The surface this antibody Fv covers on its target, a DUF4248 domain-containing protein from Porphyromonadaceae, consists mainly of a short loop, the helix that follows it, and a helical stretch near the C-terminus. All structures and binding outcomes here come from computer prediction, not from experiment.

Target sequence: MRTMKTPTQASCEVPPLEFRAYAVKELATLYFPHCEPGYAGRCLRRLIRRDPELLRQLQERGYRTRAHYLPPVAVQVLLEHLGTPQDFYEILRKS

Starting design: VH: QVQLKESGPGLVAPSQSLSITCTVSGLDLNIIALNWVRQPPGKGLEWLGMIGPFGDTDYNSTLKSRLSISKDNSKSQIFLKMNSLQTIDDARYYCVRLFGNHETAAYWGQGTLVTVSA VL: QAVVTQESALTTSPGETVTLTCRSSTGAVTTSNYANWVQEKPDHLFTGLIGATSNRNPGVPARFSGSLIGDKAALTITGAQTEDEAIYFCALYYSDVWVFGGGTKLTVL

Computed backbone of the complex, before any changes:
């Protein structure tokens, strides 16, 4: 059971990821919900760019640099690498 | 419970640099972004820039060459540095939160007055 | 770049409903602009009211609401009170920057 412990911030309500294509910007706002969307997008692209195994697996599933969308199988790869947006939020909170 | 408190020099000589510290409580700098905003006397608000959890910044394009925003997450502080001050930079400077996922709490500090005086 | 435009001044009376608007020079305001409304009272007191178009901040009275009306963001005060006399600013987000409007001075007579 995971708990949100930010004293003055509300619990992060992130919808579950569905098996579908997502805009990269859409995913970024799910993973970085407390940041402006432009910043969130750059952070997600940096995470991908700096993880060679993740980048390789995404590229095998149709991701290209500057892609606006990830197809469903690529979204699944991202989920497996980063965890859910909720799980990732908890990791950031503790870093 | 959330508190943003700016601390600055008050009076700055022309052509010198401004340094302002914002001390943050009740918010986690590892997960949020914060913004700098200023208000010249008798005028409206001007966005200066922002800094996110990983230290990346965005700046007002007209001021970018003179601005530097940085942070120290362990001290729960963000910093504004502005070079080459002139009297047009007279303003009250604010540290603010403009975006969040829920209860989009736009938290504003009390601001710190900066006067550029010859 | 983008210019955000607000009424320069509005007058209302206690108990009346008043709507302040926030227009973007780039086109219709959408939820992707995350319209933000802030109130300024004397002694440079800024209080955040609304974020992300319509989300009321904790502790903000229910008479304040945010919406999109036509092509603009709007702040509606339903049943204005004398203490609502203030300057109201909106801010719109454009991809990676915020732009503030010029502010609306609301007078409550």
């Amino acid at each position: 059971m995971r708990t949100m412990k930010t004293p003055t911030q509300a619990s992060c309500e992130v919808p579950p990821l569905e098996f579908r294509a997502y805009a990269v910007k859409e995913l970024a706002t799910l993973y970085f919900p407390h940041c402006e969307p432009g910043y969130a997008g750059r952070c997600l692209r940096r995470l991908i760019r700096r993880d060679p195994e993740l980048l390789r697996q995404l590229q095998e599933r149709g991701y290209r640099t500057r892609a606006h969308y990830l197809p469903p199988v690529a979204v699944q790869v991202l989920l497996e690498h980063l965890g859910t947006p909720q799980d990732f939020y908890e990791i950031l909170r503790k870093s | 419970q959330v508190q943003l408190k700016e601390s600055g020099p008050g009076l700055v000589a022309p052509s010198q640099s401004l340094s302002i510290t914002c001390t943050v409580s009740g918010l986690d700098l590892n997960i949020i972004a914060l913004n700098w905003v200023r208000q010249p006397p008798g005028k409206g608000l001007e966005w200066l820039g922002m800094i996110g959890p990983f230290g990346d910044t965005d700046y007002n394009s007209t001021l970018k060459s003179r601005l530097s925003i940085s942070k120290d997450n362990s001290k729960s502080q963000i910093f504004l540095k502005m070079n080459s001050l002139q009297t047009i930079d007279d303003a009250r400077y604010y540290c603010v939160r403009l975006f969040g996922n829920h209860e989009t709490a736009a938290y504003w500090g009390q601001g710190t007055l900066v006067t550029v005086s010859a | 770049q983008a210019v955000v435009t607000q009424e320069s001044a509005l007058t209302t009376s206690p108990g009346e409903t008043v709507t302040l608007t926030c227009r973007s020079s780039t086109g219709a305001v959408t939820t992707s602009n995350y319209a933000n409304w802030v109130q300024e009272k004397p002694d440079h007191l800024f209080t955040g009211l609304i974020g992300a178009t319509s989300n009321r901040n904790p502790g903000v009275p229910a008479r304040f609401s945010g919406s999109l009306i036509g092509d603009k963001a709007a702040l509606t005060i339903t049943g204005a009170q004398t203490e609502d006399e203030a300057i109201y600013f909106c801010a719109l987000y454009y991809s990676d920057v915020w732009v503030f409007g010029g502010g609306t001075k609301l007078t409550v007579l």

Binder residues are marked HC (heavy chain) or LC (light chain), and unmarked residues belong to the target. Numbering runs sequentially along each chain rather than following an antibody scheme. Each mutant is made from, and compared with, the best design so far: the incumbent.

What does a ring hydroxyl do in CDR-H2, with HC p.Phe54Tyr?

Result: The mutant is predicted to bind worse. HC Phe54 rests against Phe32, Cys43 and Leu92, and its backbone hydrogen-bonds to Tyr39. Tyrosine keeps all of this except the Cys43 contact, while HC Ile31 loses touch with Tyr89. This largely nonpolar site probably accommodates a hydroxyl poorly.

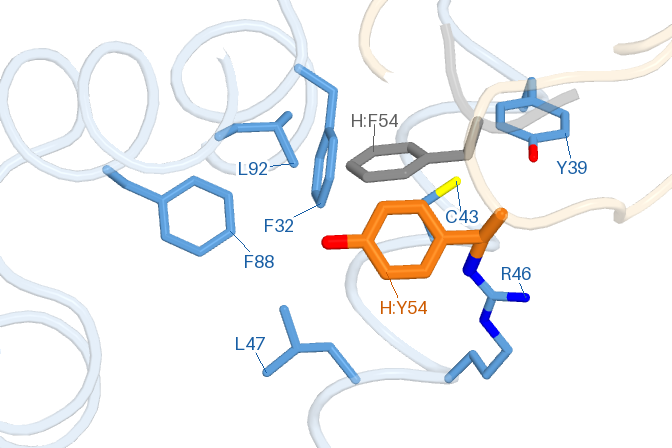
HC p.Phe54Tyr near Phe32, Cys43 and Leu92, with the old side chain gray, the new one orange and target residues blue. Each close-up shows one of several predicted models, with close polar atoms joined by dashes; only those that persist from model to model count as bonds in the text.

How does HC p.Gly52Ser fare, two positions earlier in that loop?

Result: There is a large predicted loss. HC Gly52 only grazes Tyr39, yet with serine the complex cannot be modelled with confidence. The loop may need glycine's tiny size or its freedom of backbone shape.

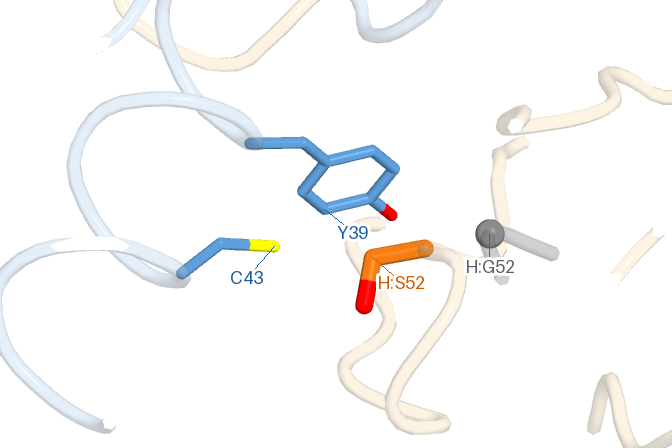
HC p.Gly52Ser beside Tyr39 and Cys43.

What about removing a hydroxyl at the end of CDR-H3, with HC p.Tyr107Phe?

Result: Predicted affinity is essentially unchanged. Neither ring makes lasting contact with the target, so the hydroxyl seems to have little to contribute. The incumbent stays.

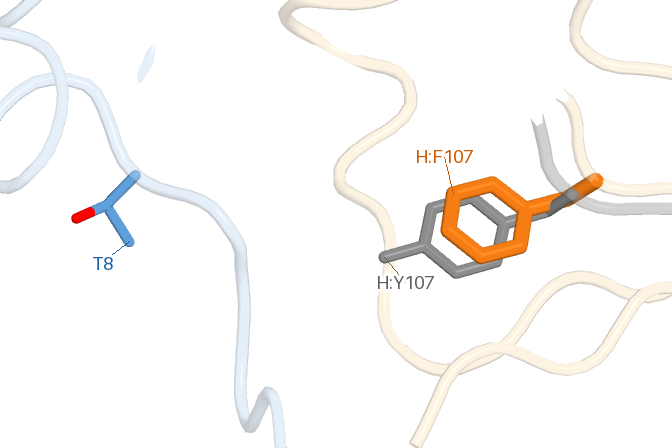
HC p.Tyr107Phe with Thr8.

Does an extra methyl group in CDR-L3 matter, as in LC p.Ser95Thr?

Result: The mutation is computed to be neutral and is not kept. Both residues form a backbone-to-backbone hydrogen bond with Gly38, an interaction that needs no particular side chain.

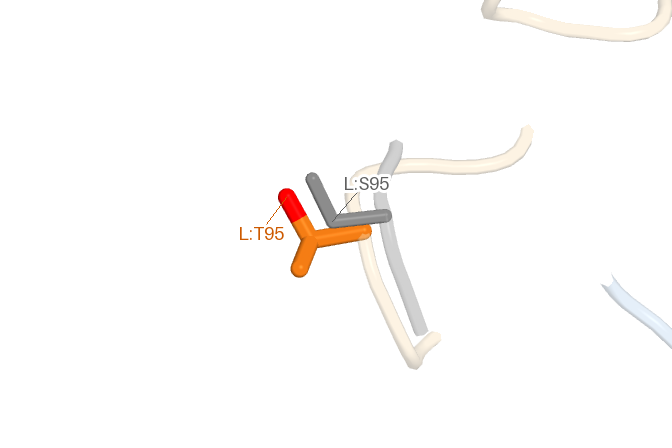
LC p.Ser95Thr, with no target residue near enough to be drawn.

What happens when HC p.Pro53Ile replaces the proline of CDR-H2?

Result: Predicted affinity increases, and this mutant becomes the incumbent. HC Pro53 lies against Cys35 and Tyr39. Isoleucine keeps both contacts, reaches Phe32 as well, and forms a backbone hydrogen bond to Tyr39, although HC Met50 loses its contact with Glu36. The longer nonpolar side chain probably fills the site better. Isoleucine also has a backbone NH, which proline lacks, and that may help with the new bond.

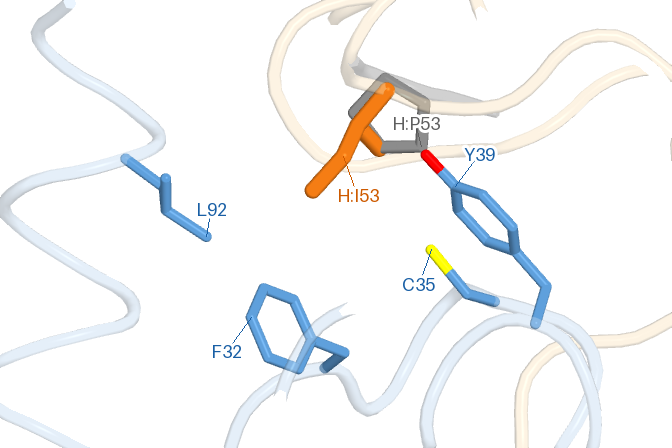
HC p.Pro53Ile among Phe32, Cys35, Tyr39 and Leu92.

How does the interface respond to an aromatic ring in CDR-H1, HC p.Ile31Tyr?

Result: The mutation is computed to be unfavorable. HC Ile31 touches His34 and three residues of the C-terminal helix: Tyr89, Leu92 and Arg93. Tyrosine retains only Leu92, and a new contact between HC Ile53 and Cys43 does not appear to compensate. The ring may be too bulky to settle against this helix.

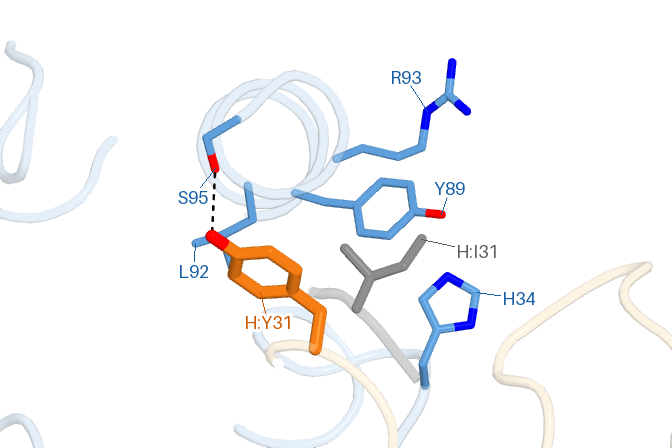
HC p.Ile31Tyr near His34, Tyr89, Leu92 and Arg93.

What comes of trading aromatic for aliphatic in CDR-H2, with HC p.Phe54Leu?

Result: This mutant is predicted to bind much worse. In the incumbent, HC Phe54 meets Phe32, Cys43 and Arg46. Leucine keeps the latter two and the backbone bond to Tyr39, but no longer reaches Phe32. Taken with the tyrosine mutant, this suggests a site that wants an aromatic ring with nothing polar at its tip.

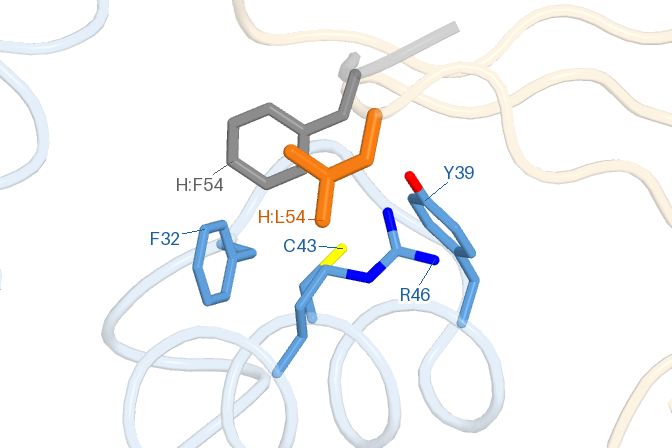
HC p.Phe54Leu with Phe32, Tyr39, Cys43 and Arg46.

What does a polar side chain do in CDR-H1, with HC p.Ile32Asn?

Result: It brings a predicted gain and is carried forward alongside HC Ile53. HC Ile32 simply leans on His34. Asparagine holds that contact and adds a hydrogen bond to Gln9. Next door, HC Ala33 gains a backbone-to-backbone bond with His34 and a contact with Cys35. An amide likely suits these polar neighbours better than a hydrocarbon does, and may let the two loops sit closer.

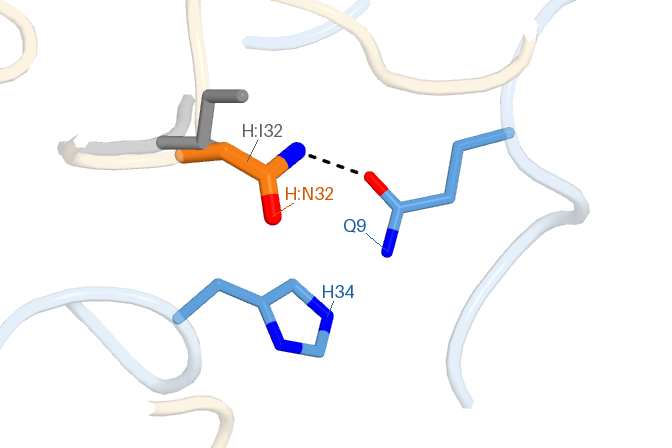
HC p.Ile32Asn beside Gln9 and His34.

How is a ring hydroxyl received in CDR-H3, with HC p.Phe99Tyr?

Result: Predicted binding stays about level, so the incumbent remains. HC Phe99 lies across Cys35, Glu36 and Pro37, whereas tyrosine makes no consistent contact with the target. HC Thr104 picks up a contact with His34, which could offset the difference, or the original contacts may be worth little.

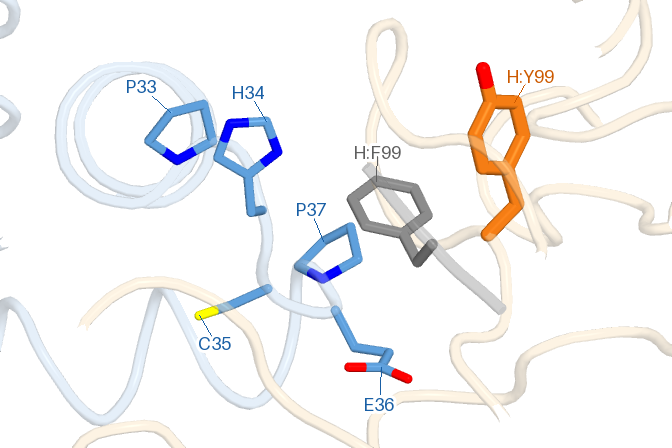
HC p.Phe99Tyr alongside the target stretch from Pro33 to Pro37.

How does HC p.Ile31Tyr behave now that its neighbour is HC Asn32?

Result: Predicted affinity decreases again. This time tyrosine touches Pro33, His34, Tyr89 and Leu92, but it still gives up the Arg93 contact that isoleucine makes, and HC Asn32 loses its bond to Gln9. Elsewhere, HC Asn101 bonds to the backbone of Thr29 and LC Asp96 forms a salt bridge with Arg42. Those additions do not rescue the mutant, which supports the idea that the ring fits awkwardly.

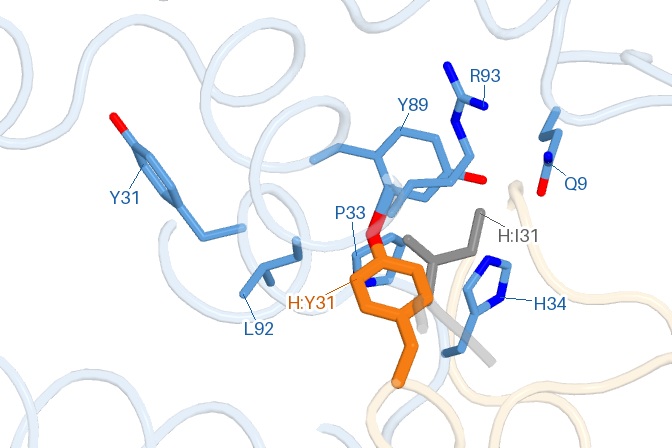
HC p.Ile31Tyr with the target's Gln9, Pro33, His34, Tyr89, Leu92 and Arg93.

What follows from shrinking a CDR-L3 side chain, with LC p.Tyr93Ser?

Result: The computed effect is negligible, and the mutation is set aside. LC Tyr93 covers Glu36, Pro37 and Gly38 and hydrogen-bonds to the Gly38 backbone, while serine merely brushes Glu36. The heavy chain's contacts shift too. HC Ala33 lets go of His34 and Cys35, and HC Phe54 loses its backbone bond to Tyr39. In exchange, HC Ile53 meets Cys43, HC Asp56 pairs with Arg42, and HC Ser76 bonds to Thr6. These changes may roughly cancel.

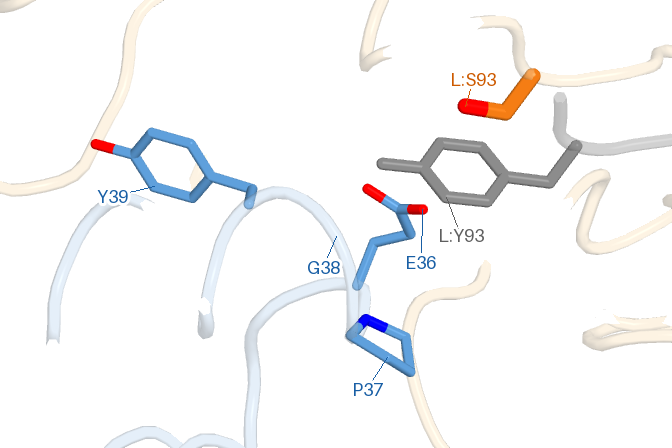
LC p.Tyr93Ser near Glu36, Pro37, Gly38 and Tyr39.

What about an aliphatic side chain in CDR-H3, with HC p.Phe99Leu?

Result: The mutant is predicted to bind about as well as the incumbent, which stays. Leucine holds none of phenylalanine's contacts with Cys35, Glu36 and Pro37, and HC Asn101 loses a backbone bond with Pro33. Since tyrosine is also tolerated, this position probably contributes less than its contacts suggest.

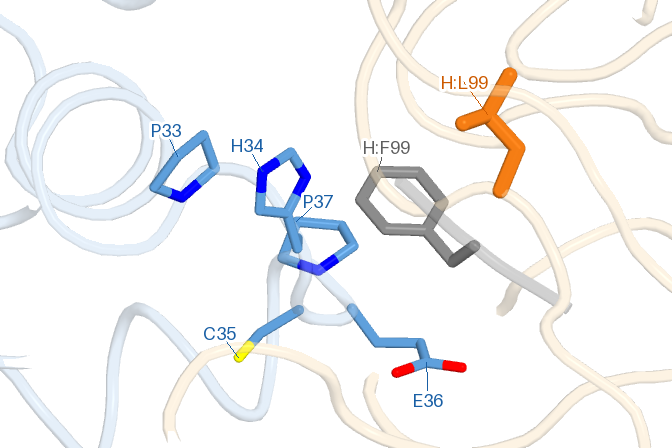
HC p.Phe99Leu next to Pro33, His34, Cys35, Glu36 and Pro37.

Does exchanging one small polar residue for another in CDR-H1, HC p.Asn30Thr, make a difference?

Result: There is no real predicted gain or loss, and asparagine is retained. HC Asn30 skims Leu92, Arg93 and Ser95, and threonine skims only Leu92 and Ser95. HC Asp28 gains a backbone bond to Gln9 and LC Asp96 a salt bridge with Arg42, while HC Phe54 loses Leu92. The position seems peripheral enough to accept either residue.

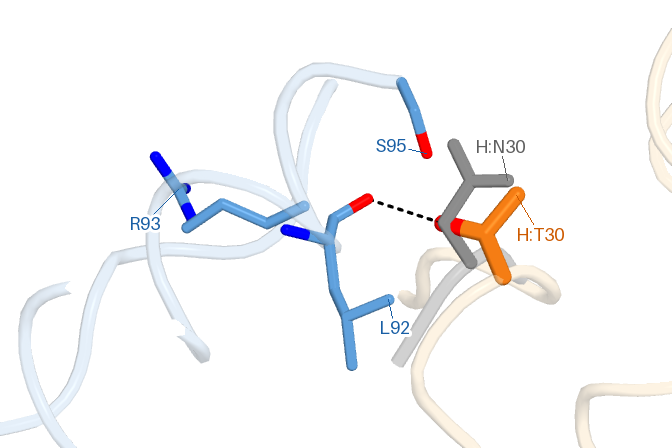
HC p.Asn30Thr near Leu92, Arg93 and Ser95.

How does a glycine in CDR-H3 take to substitution, with HC p.Gly100Ser?

Result: Predicted affinity holds steady, and so does the incumbent. HC Gly100 has only glancing contact with Pro33 and His34, and serine has none that lasts. HC Arg97 and HC Thr104 gain contacts with His34, and HC Glu103 with Cys12, but the backbone bonds from HC Ala33 to His34 and from HC Asn101 to Pro33 disappear. Unlike CDR-H2, this loop apparently can adjust around a serine.

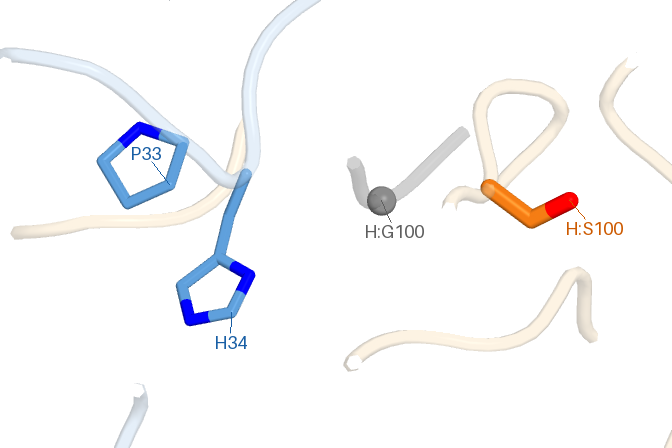
HC p.Gly100Ser with Pro33 and His34.

What does an amide do against the C-terminal helix, with HC p.Ile31Asn?

Result: The mutation is computed to be favorable and joins HC Ile53 and HC Asn32 in the incumbent. Asparagine gives up isoleucine's contact with His34 but still sits against Tyr89, Leu92 and Arg93, and it adds hydrogen bonds to the backbones of Tyr89 and Arg93. HC Asn30 also gains a bond to the Arg93 backbone. The end of a helix exposes backbone groups that lack partners, and a compact amide can plausibly reach them where isoleucine offers no polar group and tyrosine is too long.

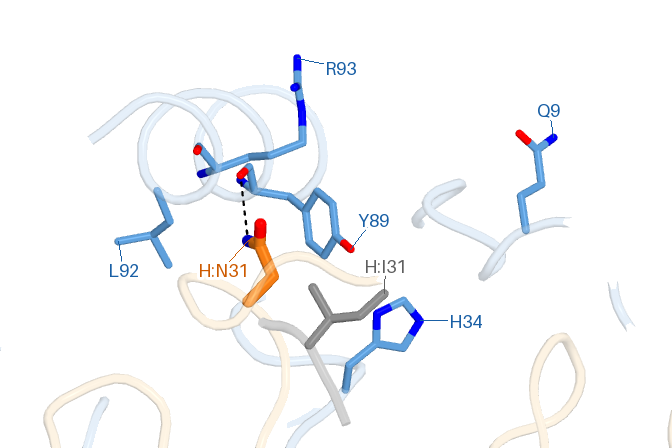
HC p.Ile31Asn among Gln9, His34, Tyr89, Leu92 and Arg93.

What happens with a ring in place of a CDR-H2 glycine, HC p.Gly52Tyr?

Result: Predicted affinity decreases sharply. Glycine's light touch on Tyr39 gives way to a complex with no reliable modelled arrangement. Small serine and large tyrosine have the same effect, so the position may admit no side chain at all.

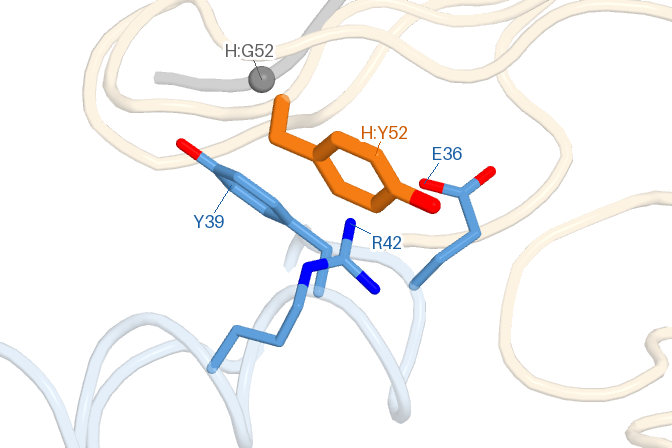
HC p.Gly52Tyr laid onto the earlier design's pose, with Glu36, Tyr39 and Arg42.

How does HC p.Asn101Thr, in the middle of CDR-H3, compare?

Result: It is computed to make little difference and is not adopted. HC Asn101 is only just in touch with Pro33, and threonine makes no persistent contact, so there seems to be little at stake.

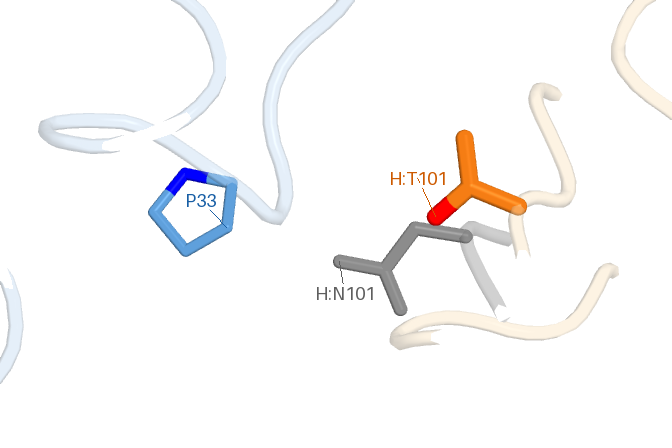
HC p.Asn101Thr beside Pro33.

The best design overall carries HC p.Pro53Ile, HC p.Ile32Asn and HC p.Ile31Asn. It is predicted to bind far better than the starting design, and its interface is modelled with confidence.

Final design: VH: QVQLKESGPGLVAPSQSLSITCTVSGLDLNNNALNWVRQPPGKGLEWLGMIGIFGDTDYNSTLKSRLSISKDNSKSQIFLKMNSLQTIDDARYYCVRLFGNHETAAYWGQGTLVTVSA VL: QAVVTQESALTTSPGETVTLTCRSSTGAVTTSNYANWVQEKPDHLFTGLIGATSNRNPGVPARFSGSLIGDKAALTITGAQTEDEAIYFCALYYSDVWVFGGGTKLTVL

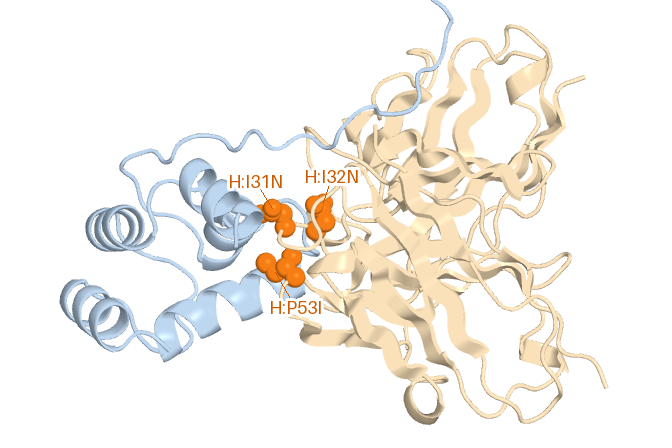
The whole final complex, with the target pale blue, the binder pale orange and the side chains that differ from the start as orange spheres.

So what does this target want from a binder? The predictions favor nonpolar side chains in CDR-H2: isoleucine at HC 53 against Phe32 and Cys35, and phenylalanine at HC 54 against Phe32, Cys43 and Leu92, both with backbone bonds to Tyr39. In CDR-H1 they favor small amides, with HC Asn31 bonding to the backbones of Tyr89 and Arg93, and HC Asn32 bonding, in the final model, to His34.

The modelled interface also has HC Asp56 and HC Asp58 paired with Arg46 and Arg42, and HC Asn35 and LC Trp98 bonded to Glu36, though no mutant tests these. The CDR-H3 and CDR-L3 positions that are tested tolerate change without a predicted benefit. What the predictions disfavor is a side chain at HC 52, tyrosine or leucine at HC 54, and a bulky ring at HC 31.